# Fitting an antibody to a MoaD/ThiS family protein

A phenylalanine juts from a strand of the MoaD/ThiS family protein of Maribrevibacterium harenarium, and both chains of an antibody Fv gather around it. Every structure and binding effect described here is predicted by computation, not measured.

Target: MTCVKPLIRVSLSKKPACSPSKGVKVVIGVVPMKINVLFFASAKDVFRCAATDVVLEEACTVLALKQQLASQFDVPLAEVEKLRASIDQDFARDEDLVDPQQHREVALFPPVTGG

Starting antibody: VH: QVQLVQSGAEVKKPGASVKVSCKASGYTFSRSSMSWVRQAPGQGLEWMGVIDDDGDTKYAQKLQGRVTMTTDTSTSTAYMELRSLRSDDTAVYYCARDYLGALNVWGQGTTVTVSS VL: DIQMTQSPSSLSASVGDRVTITCRASEDIDEGLSWYQQKPGKAPKLLIYAASYLQTGVPSRFSGSGSGTDFTLTISSLQPEDFATYYCQQYEYGTTFGQGTKLEIK

Backbone model:
């Protein structure tokens, strides 16, 4: 499965002050395939921002999305692979699919020790 | 259509116990945490505790020793038991799906009245 | 325990007004704060989480801001259905709710 190539149109700031994008804005005749990616806690330090939009042309795994984000932000993949994920506020595993037709949001955050 | 449906109202005497159930649907129950929150009449919200997806619990300090939270993943149901009831335990009891501390879906509430 | 203090405890406003409610934490909670709306006889409803993220299905007239100890919920143009009690909640260190802010029609 290929996670579609990143669309370099999101402002990538070195500052942690980047704002999350709103959801879908519809232009006549076009439905954007965007996923809003949120970074919580130390994940904000890893990516140096709080949120970014990612455009996906097709579904991809959480792992593939992590790999794409690591490349896009020029961050070591090992640092990103340590992070836990959620899809639309449900906790997810690396093999779970992110589908831009069904999902709106992915969050990345550090591992939580013991509930 | 995530939904939490709680058991019905209870009337109890001081010293008794109450066990409230919360049945979940529309999401993967075994991958979520559940918090319990209560609200005394005319008062604000008071967090009681949380049970995570591994079954580990954390309780509010004032309730430690009197409260037990459990889950049954086969029925997607969470339970909260409060023992040694006192009149100031009279409240509406809510279950809420706990997403990293944010309570994103709430049950309808269960009124528990403790009176002699 | 972390104390959460909301201001004001109550306020009166008219439809169309811009309303601001604040929440102050006794310690730095980073962005571990959520806002809830509760109408009489109903369960609370999540509006904002992680200080500024709008929950799905919540109207865009609601917004949240702040980090550290000072947080703000803003309703940009008050609607009739917005008259309710609002609670903040910190979840960085255990869980604590503010005492609530009752928003009434003027």
């Amino acid at each position: 499965m290929t996670c579609v190539k990143p669309l370099i149109r999101v402002s990538l700031s070195k500052k942690p002050a980047c704002s999350p994008s709103k959801g879908v804005k519809v232009v006549i005749g076009v439905v954007p395939m965007k996923i809003n990616v949120l970074f919580f806690a130390s994940a904000k330090d890893v990516f140096r921002c709080a949120a970014t939009d990612v455009v996906l042309e097709e579904a991809c795994t959480v792992l593939a999305l992590k790999q794409q984000l690591a490349s896009q932000f020029d961050v070591p993949l090992a640092e990103v692979e340590k992070l836990r994920a959620s899809i639309d506020q449900d906790f997810a595993r690396d093999e779970d699919l992110v589908d831009p037709q069904q999902h709106r949001e992915v969050a990345l955050f550090p591992p939580v020790t013991g509930g | 259509q995530v939904q939490l449906v709680q058991s019905g109202a209870e009337v109890k005497k001081p010293g008794a116990s109450v066990k409230v159930s919360c049945k979940a649907s529309g999401y993967t129950f075994s991958r979520s945490s559940m918090s319990w929150v209560r609200q005394a009449p005319g008062q604000g919200l008071e967090w009681m505790g949380v049970i995570d997806d591994d079954g580990d619990t954390k309780y509010a300090q004032k309730l430690q020793g009197r409260v037990t939270m459990t889950t049954d993943t086969s029925t997607s149901t969470a339970y909260m038991e409060l023992r040694s009831l006192r009149s100031d335990d009279t409240a509406v009891y809510y279950c809420a799906r706990d997403y990293l501390g944010a309570l994103n879906v709430w049950g309808q509430g269960t009124t528990v009245t403790v009176s002699s | 325990d972390i104390q959460m203090t909301q201001s004001p405890s109550s306020l009166s406003a008219s439809v169309g007004d811009r309303v601001t409610i604040t929440c102050r934490a006794s310690e730095d909670i980073d962005e571990g704060l959520s806002w809830y709306q509760q109408k009489p006889g109903k369960a609370p409803k999540l509006l904002i989480y992680a200080a500024s993220y709008l929950q799905t299905g919540v109207p865009s007239r609601f917004s949240g801001s702040g980090s550290g100890t000072d947080f703000t919920l803003t309703i940009s143009s008050l609607q009739p259905e917005d008259f309710a009690t609002y609670y903040c909640q910190q979840y960085e260190y255990g869980t604590t709710f503010g005492q609530g802010t009752k928003l009434e029609i003027k």

Numbering is sequential along each chain. Antibody residues are labelled heavy or light, and all others are the target's. The phenylalanine is Phe40, and nearby runs a loop carrying Gln89, Asp90 and Phe91. Each mutant is compared with the parent, the best design so far.

## The aromatic patch and its rim

The first mutant changes heavy leucine 100 to phenylalanine, in CDR-H3, where the leucine rests against Phe40, Phe91 and Phe109. The predicted verdict is reduced binding. The new ring reaches the same partners, so contacts alone don't explain the loss; perhaps it fits among them less comfortably.

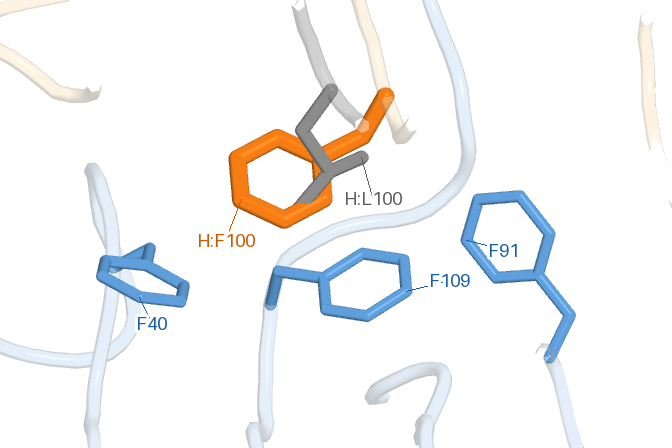
Heavy leucine 100 (gray) to phenylalanine (orange), with target Phe40, Phe91 and Phe109 (blue). In every panel, a dashed line is a polar contact in that particular model; the text follows the consensus of the predictions, so the two can differ.

Next, heavy tyrosine 99 to glutamate is paired with light tyrosine 49 to asparagine. The CDR-H3 tyrosine contacts Phe40, Gln89 and Phe91 and hydrogen bonds to Ser86; the light framework tyrosine covers Leu38 and Phe40 and bonds to Glu105. Were the antibody to take on both, the computed result would be a large loss of binding. No reliable pose emerges. Stripping aromatic cover from Phe40 is a plausible cause, though neither mutation can be singled out.

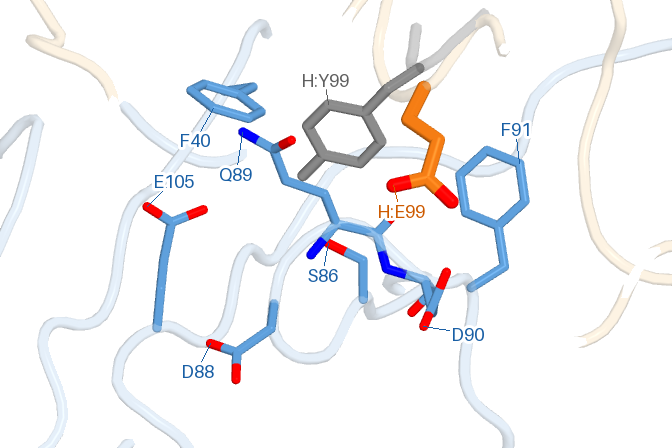
Heavy tyrosine 99 to glutamate, laid onto the parent's pose, with target Phe40, Ser86, Gln89 and Phe91.

In CDR-L2, light alanine 50 to phenylalanine comes with light glutamine 55 to histidine. The alanine touches Phe40, and the glutamine hydrogen bonds to Gln89. For this pair, the model expects binding to rise sharply, and the mutant becomes the parent. Light Phe50 lies against Phe40, plausibly burying more of it, while light His55 only grazes Gln89. Across the interface, heavy Thr28 gains packing and hydrogen bonds with Asp90. This mutant alone cannot apportion the credit.

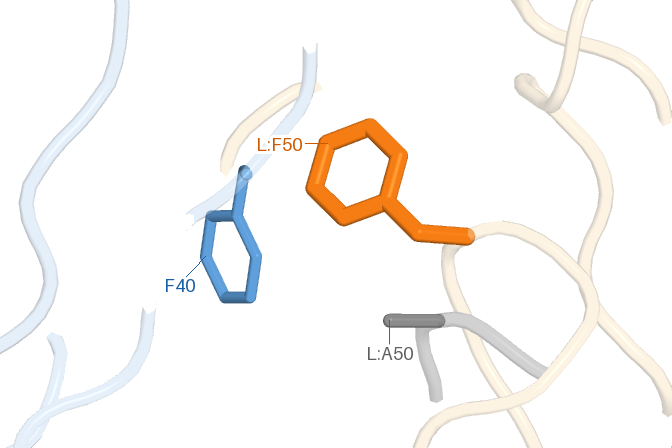
Light alanine 50 to phenylalanine, with target Phe40.

## Around Asp90 and Phe91

Heavy arginine 97 to leucine is combined with light phenylalanine 50 to asparagine. The CDR-H3 arginine forms a salt bridge with Asp90 and bonds to the backbone of Asp88 and Gln89; the phenylalanine leans on Phe40. This variant of the parent is predicted to be a far weaker binder. Its placement is uncertain, but leucine cannot supply the charge and asparagine offers little nonpolar surface, so either could contribute.

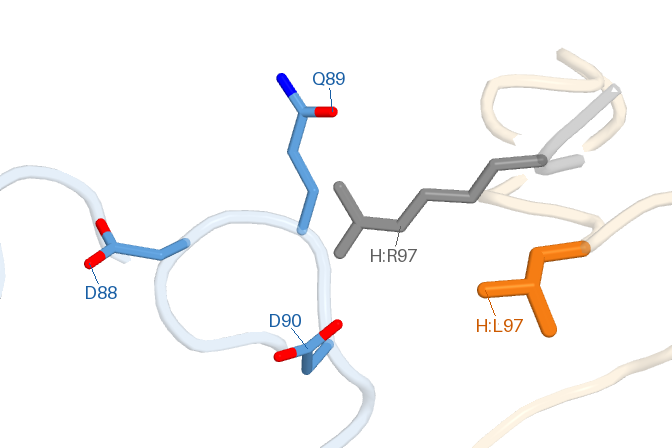
Heavy arginine 97 to leucine, with target Asp88, Gln89 and Asp90.

Heavy threonine 28 to isoleucine alters a CDR-H1 residue that hydrogen bonds to Asp90 through both backbone and side chain. We'd expect binding on par with the parent's, and the threonine stays. Isoleucine keeps the backbone bond and the packing, which suggests that the hydroxyl adds little.

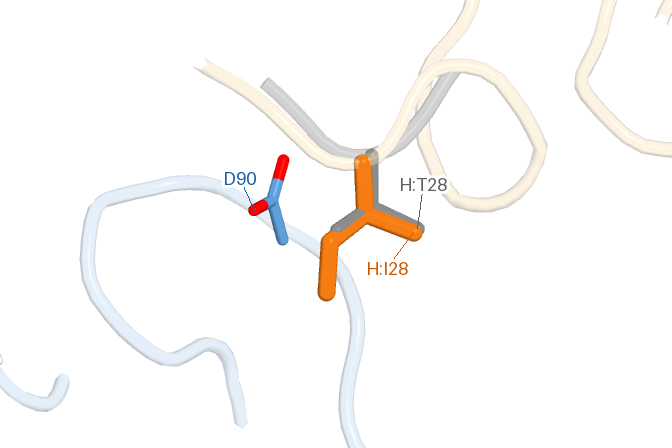
Heavy threonine 28 to isoleucine, with target Asp90.

Another mutant joins heavy leucine 100 to proline with light glutamate 92 to threonine. The leucine sits among the target's phenylalanines, while the CDR-L3 glutamate has no lasting contact. The mutant is predicted to associate far less readily than the parent. Proline loses Phe91, and threonine just brushes Ala41. The antibody shifts, parting heavy Thr28 from Asp90. New contacts, including a salt bridge from heavy Asp53 to Arg84, apparently fail to compensate. Proline may distort CDR-H3, but its effect is not isolated.

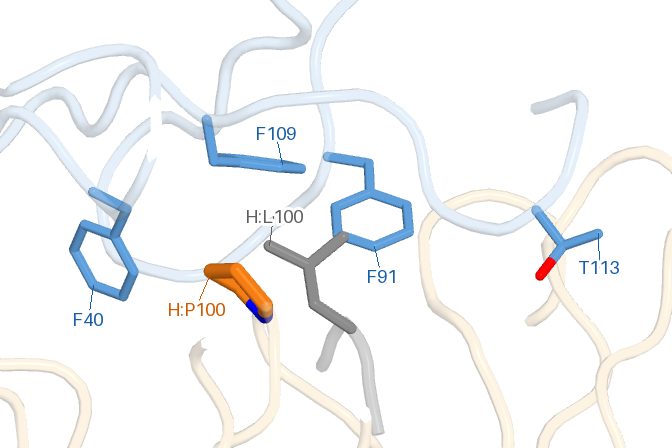
Heavy leucine 100 to proline, with target Phe40, Phe91 and Phe109.

Heavy leucine 100 to isoleucine moves the branch point of the side chain touching Phe40, Phe91 and Phe109. The computed verdict is weaker binding. Contact with Phe91 disappears, as does a hydrogen bond from heavy Ser32 to Asp90. Since phenylalanine also falls short here, the position seems to need leucine's shape as well as its hydrophobicity.

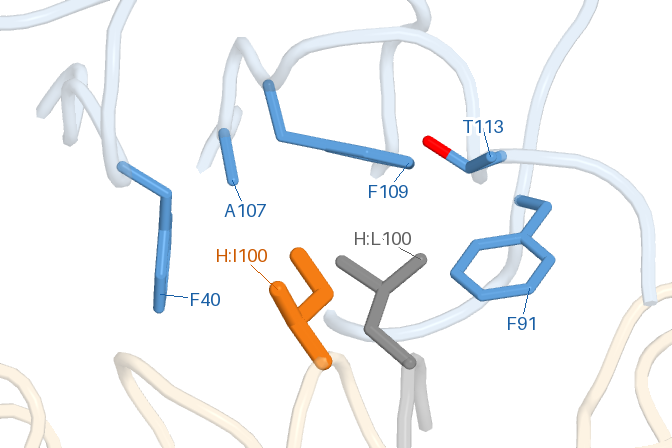
Heavy leucine 100 to isoleucine, with target Phe40, Phe91 and Phe109.

Heavy tyrosine 27 to proline replaces a CDR-H1 residue that scarcely reaches Asp90. Were the parent to adopt it, the expected result would be a loss of binding. Proline makes no stable contact, the pose moves, and heavy Thr28, Arg31 and Ser32 each lose an interaction with Asp90. A residue with little contact of its own may still hold its neighbours in place.

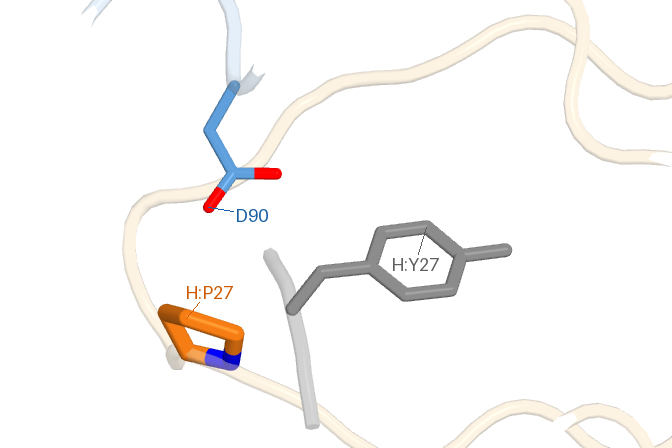
Heavy tyrosine 27 to proline, with the parent laid onto the new pose beside target Asp90.

Heavy arginine 31 to tyrosine is tried with light phenylalanine 50 to alanine. The CDR-H1 arginine lies along Asp90 and Phe91, bonds to the Phe91 backbone and forms a salt bridge with Asp96, close to the like-charged Arg93. The phenylalanine contacts Phe40. For this combination, the model expects binding to fall steeply. Without a dependable pose, contacts cannot say which mutation is responsible.

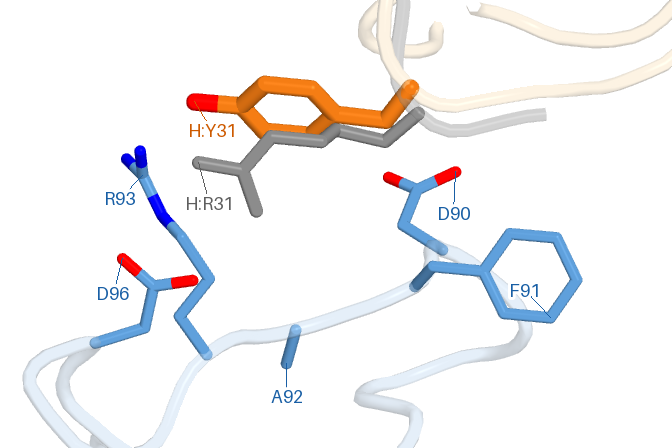
Heavy arginine 31 to tyrosine, laid onto the parent's pose, with target Asp90, Phe91, Arg93 and Asp96.

## The target's tail

Heavy lysine 58 to proline changes a CDR-H2 residue that hydrogen bonds to the backbone of Gly115. This variant is modelled as about as effective a binder as the parent, and is not carried forward. Proline makes no steady contact. The lost bond is probably worth little, since chain ends tend to be mobile and exposed to water.

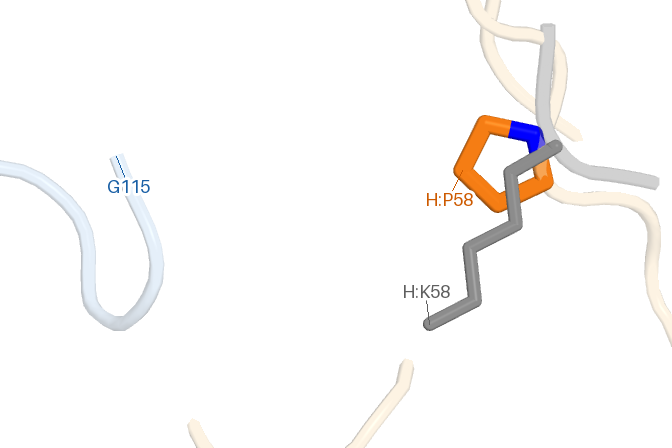
Heavy lysine 58 to proline, with target Gly115.

## Where CDR-L2 and CDR-H1 meet the target

Light phenylalanine 50 to alanine now comes alone, at the position facing Phe40. We'd expect binding to be far weaker than the parent's. Alanine has no consistent contact, the pose shifts, heavy Thr28 loosens from Asp90, and light Tyr53 loses its bond to the Phe39 backbone. Because light His55 is still present, the phenylalanine likely drives the earlier gain, perhaps by steadying the whole antibody's orientation.

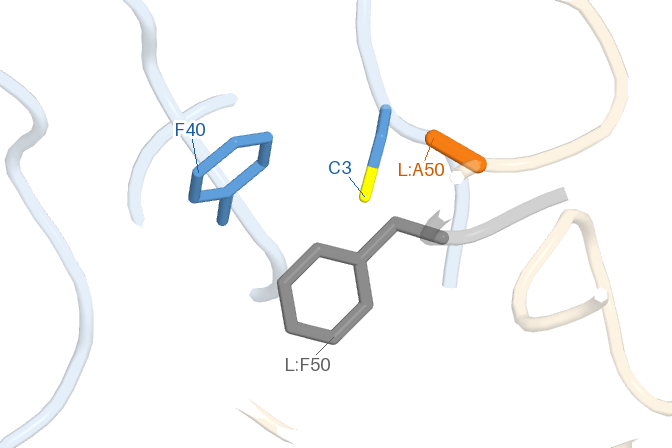
Light phenylalanine 50 to alanine, with target Cys3 and Phe40.

Heavy arginine 31 to tyrosine is also tried alone, replacing the partner of Asp96 and the Phe91 backbone. This mutant is computed to associate much less readily. Tyrosine settles against Phe91 and Arg93, but the salt bridge and backbone bonds vanish, and heavy Thr28 and Ser32 lose contacts with Asp90. Arginine's polar network evidently outweighs any repulsion from Arg93. Each mutation of the earlier pair is thus predicted to be costly by itself.

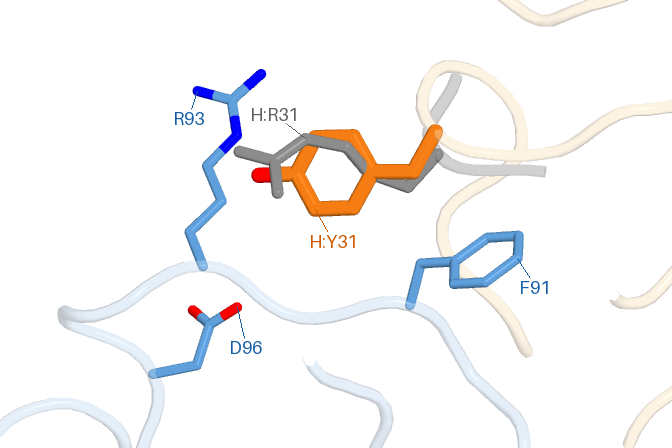
Heavy arginine 31 to tyrosine, with the parent laid onto the new pose beside target Phe91, Arg93 and Asp96.

Light tyrosine 53 to tryptophan enlarges a CDR-L2 residue that touches target Phe40 and Ala50 and bonds to the Phe39 backbone. The predicted verdict is reduced binding. Tryptophan keeps the packing and adds Pro6 and Leu38, but lacks the hydrogen bond. Extra surface seems a poor trade for a well-placed hydroxyl.

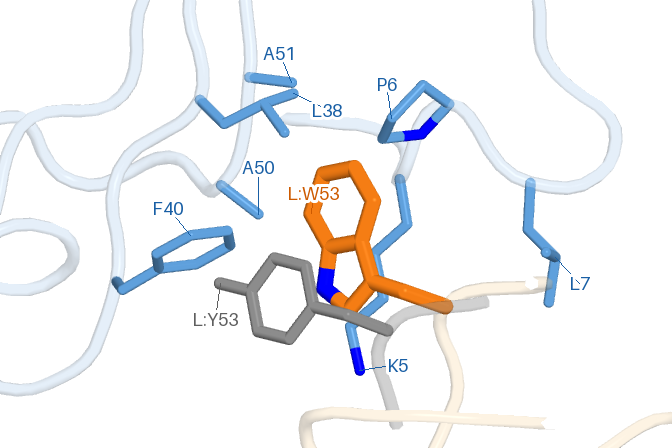
Light tyrosine 53 to tryptophan, with target Pro6, Leu38, Phe40 and Ala50.

## CDR-H3 beside Gln89

Heavy asparagine 104 to serine shortens a side chain that hydrogen bonds to Gln89. Were the antibody to take it on, the predicted result would be improved binding, so this mutant becomes the parent. Serine bonds to Gln89 too, leaving the gain unexplained by contacts; the smaller residue may make the bond with less strain.

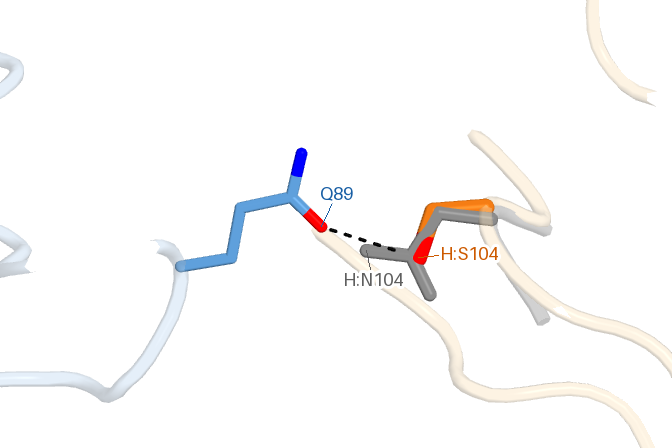
Heavy asparagine 104 to serine, with target Gln89.

Heavy tyrosine 99 to leucine replaces a residue that lies against Phe40 and Gln89 and hydrogen bonds to Ser86. Here the model expects binding to fall sharply, and it finds no trustworthy pose. Leucine, like the glutamate tried earlier, lacks both ring and hydroxyl, a combination that probably suits this partly polar surface.

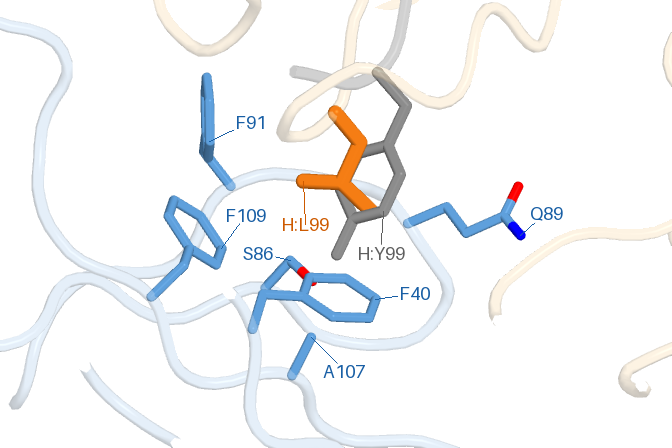
Heavy tyrosine 99 to leucine, with target Phe40, Ser86, Gln89 and Phe91.

## The whole interface

The best design carries light alanine 50 to phenylalanine, light glutamine 55 to histidine and heavy asparagine 104 to serine. Its interface is modelled with confidence, and it is predicted to bind far better than the starting antibody.

Final antibody: VH: QVQLVQSGAEVKKPGASVKVSCKASGYTFSRSSMSWVRQAPGQGLEWMGVIDDDGDTKYAQKLQGRVTMTTDTSTSTAYMELRSLRSDDTAVYYCARDYLGALSVWGQGTTVTVSS VL: DIQMTQSPSSLSASVGDRVTITCRASEDIDEGLSWYQQKPGKAPKLLIYFASYLHTGVPSRFSGSGSGTDFTLTISSLQPEDFATYYCQQYEYGTTFGQGTKLEIK

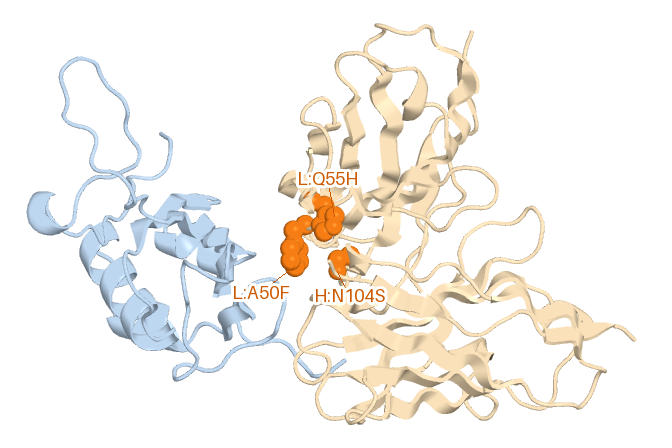
The final complex, with the target pale blue, the antibody pale orange and side chains that differ from the start as orange spheres.

The predictions favor a snug, largely aromatic enclosure for target Phe40: phenylalanine at light 50, leucine at heavy 100, and tyrosines at heavy 99 and light 53 that also hydrogen bond to Ser86 and the Phe39 backbone. Along the target's acidic loop, they favor arginine at heavy 31 for Asp96 and a small hydrogen-bonding serine at heavy 104 for Gln89. Arginine at heavy 97 probably matters for Asp90, though it is only changed as part of a pair.

Heavy 28 and heavy 58 tolerate the substitutions tried. The predictions argue against proline at heavy 27, reshaping heavy Leu100, shrinking the rings around Phe40, and giving up well-placed polar contacts for extra bulk.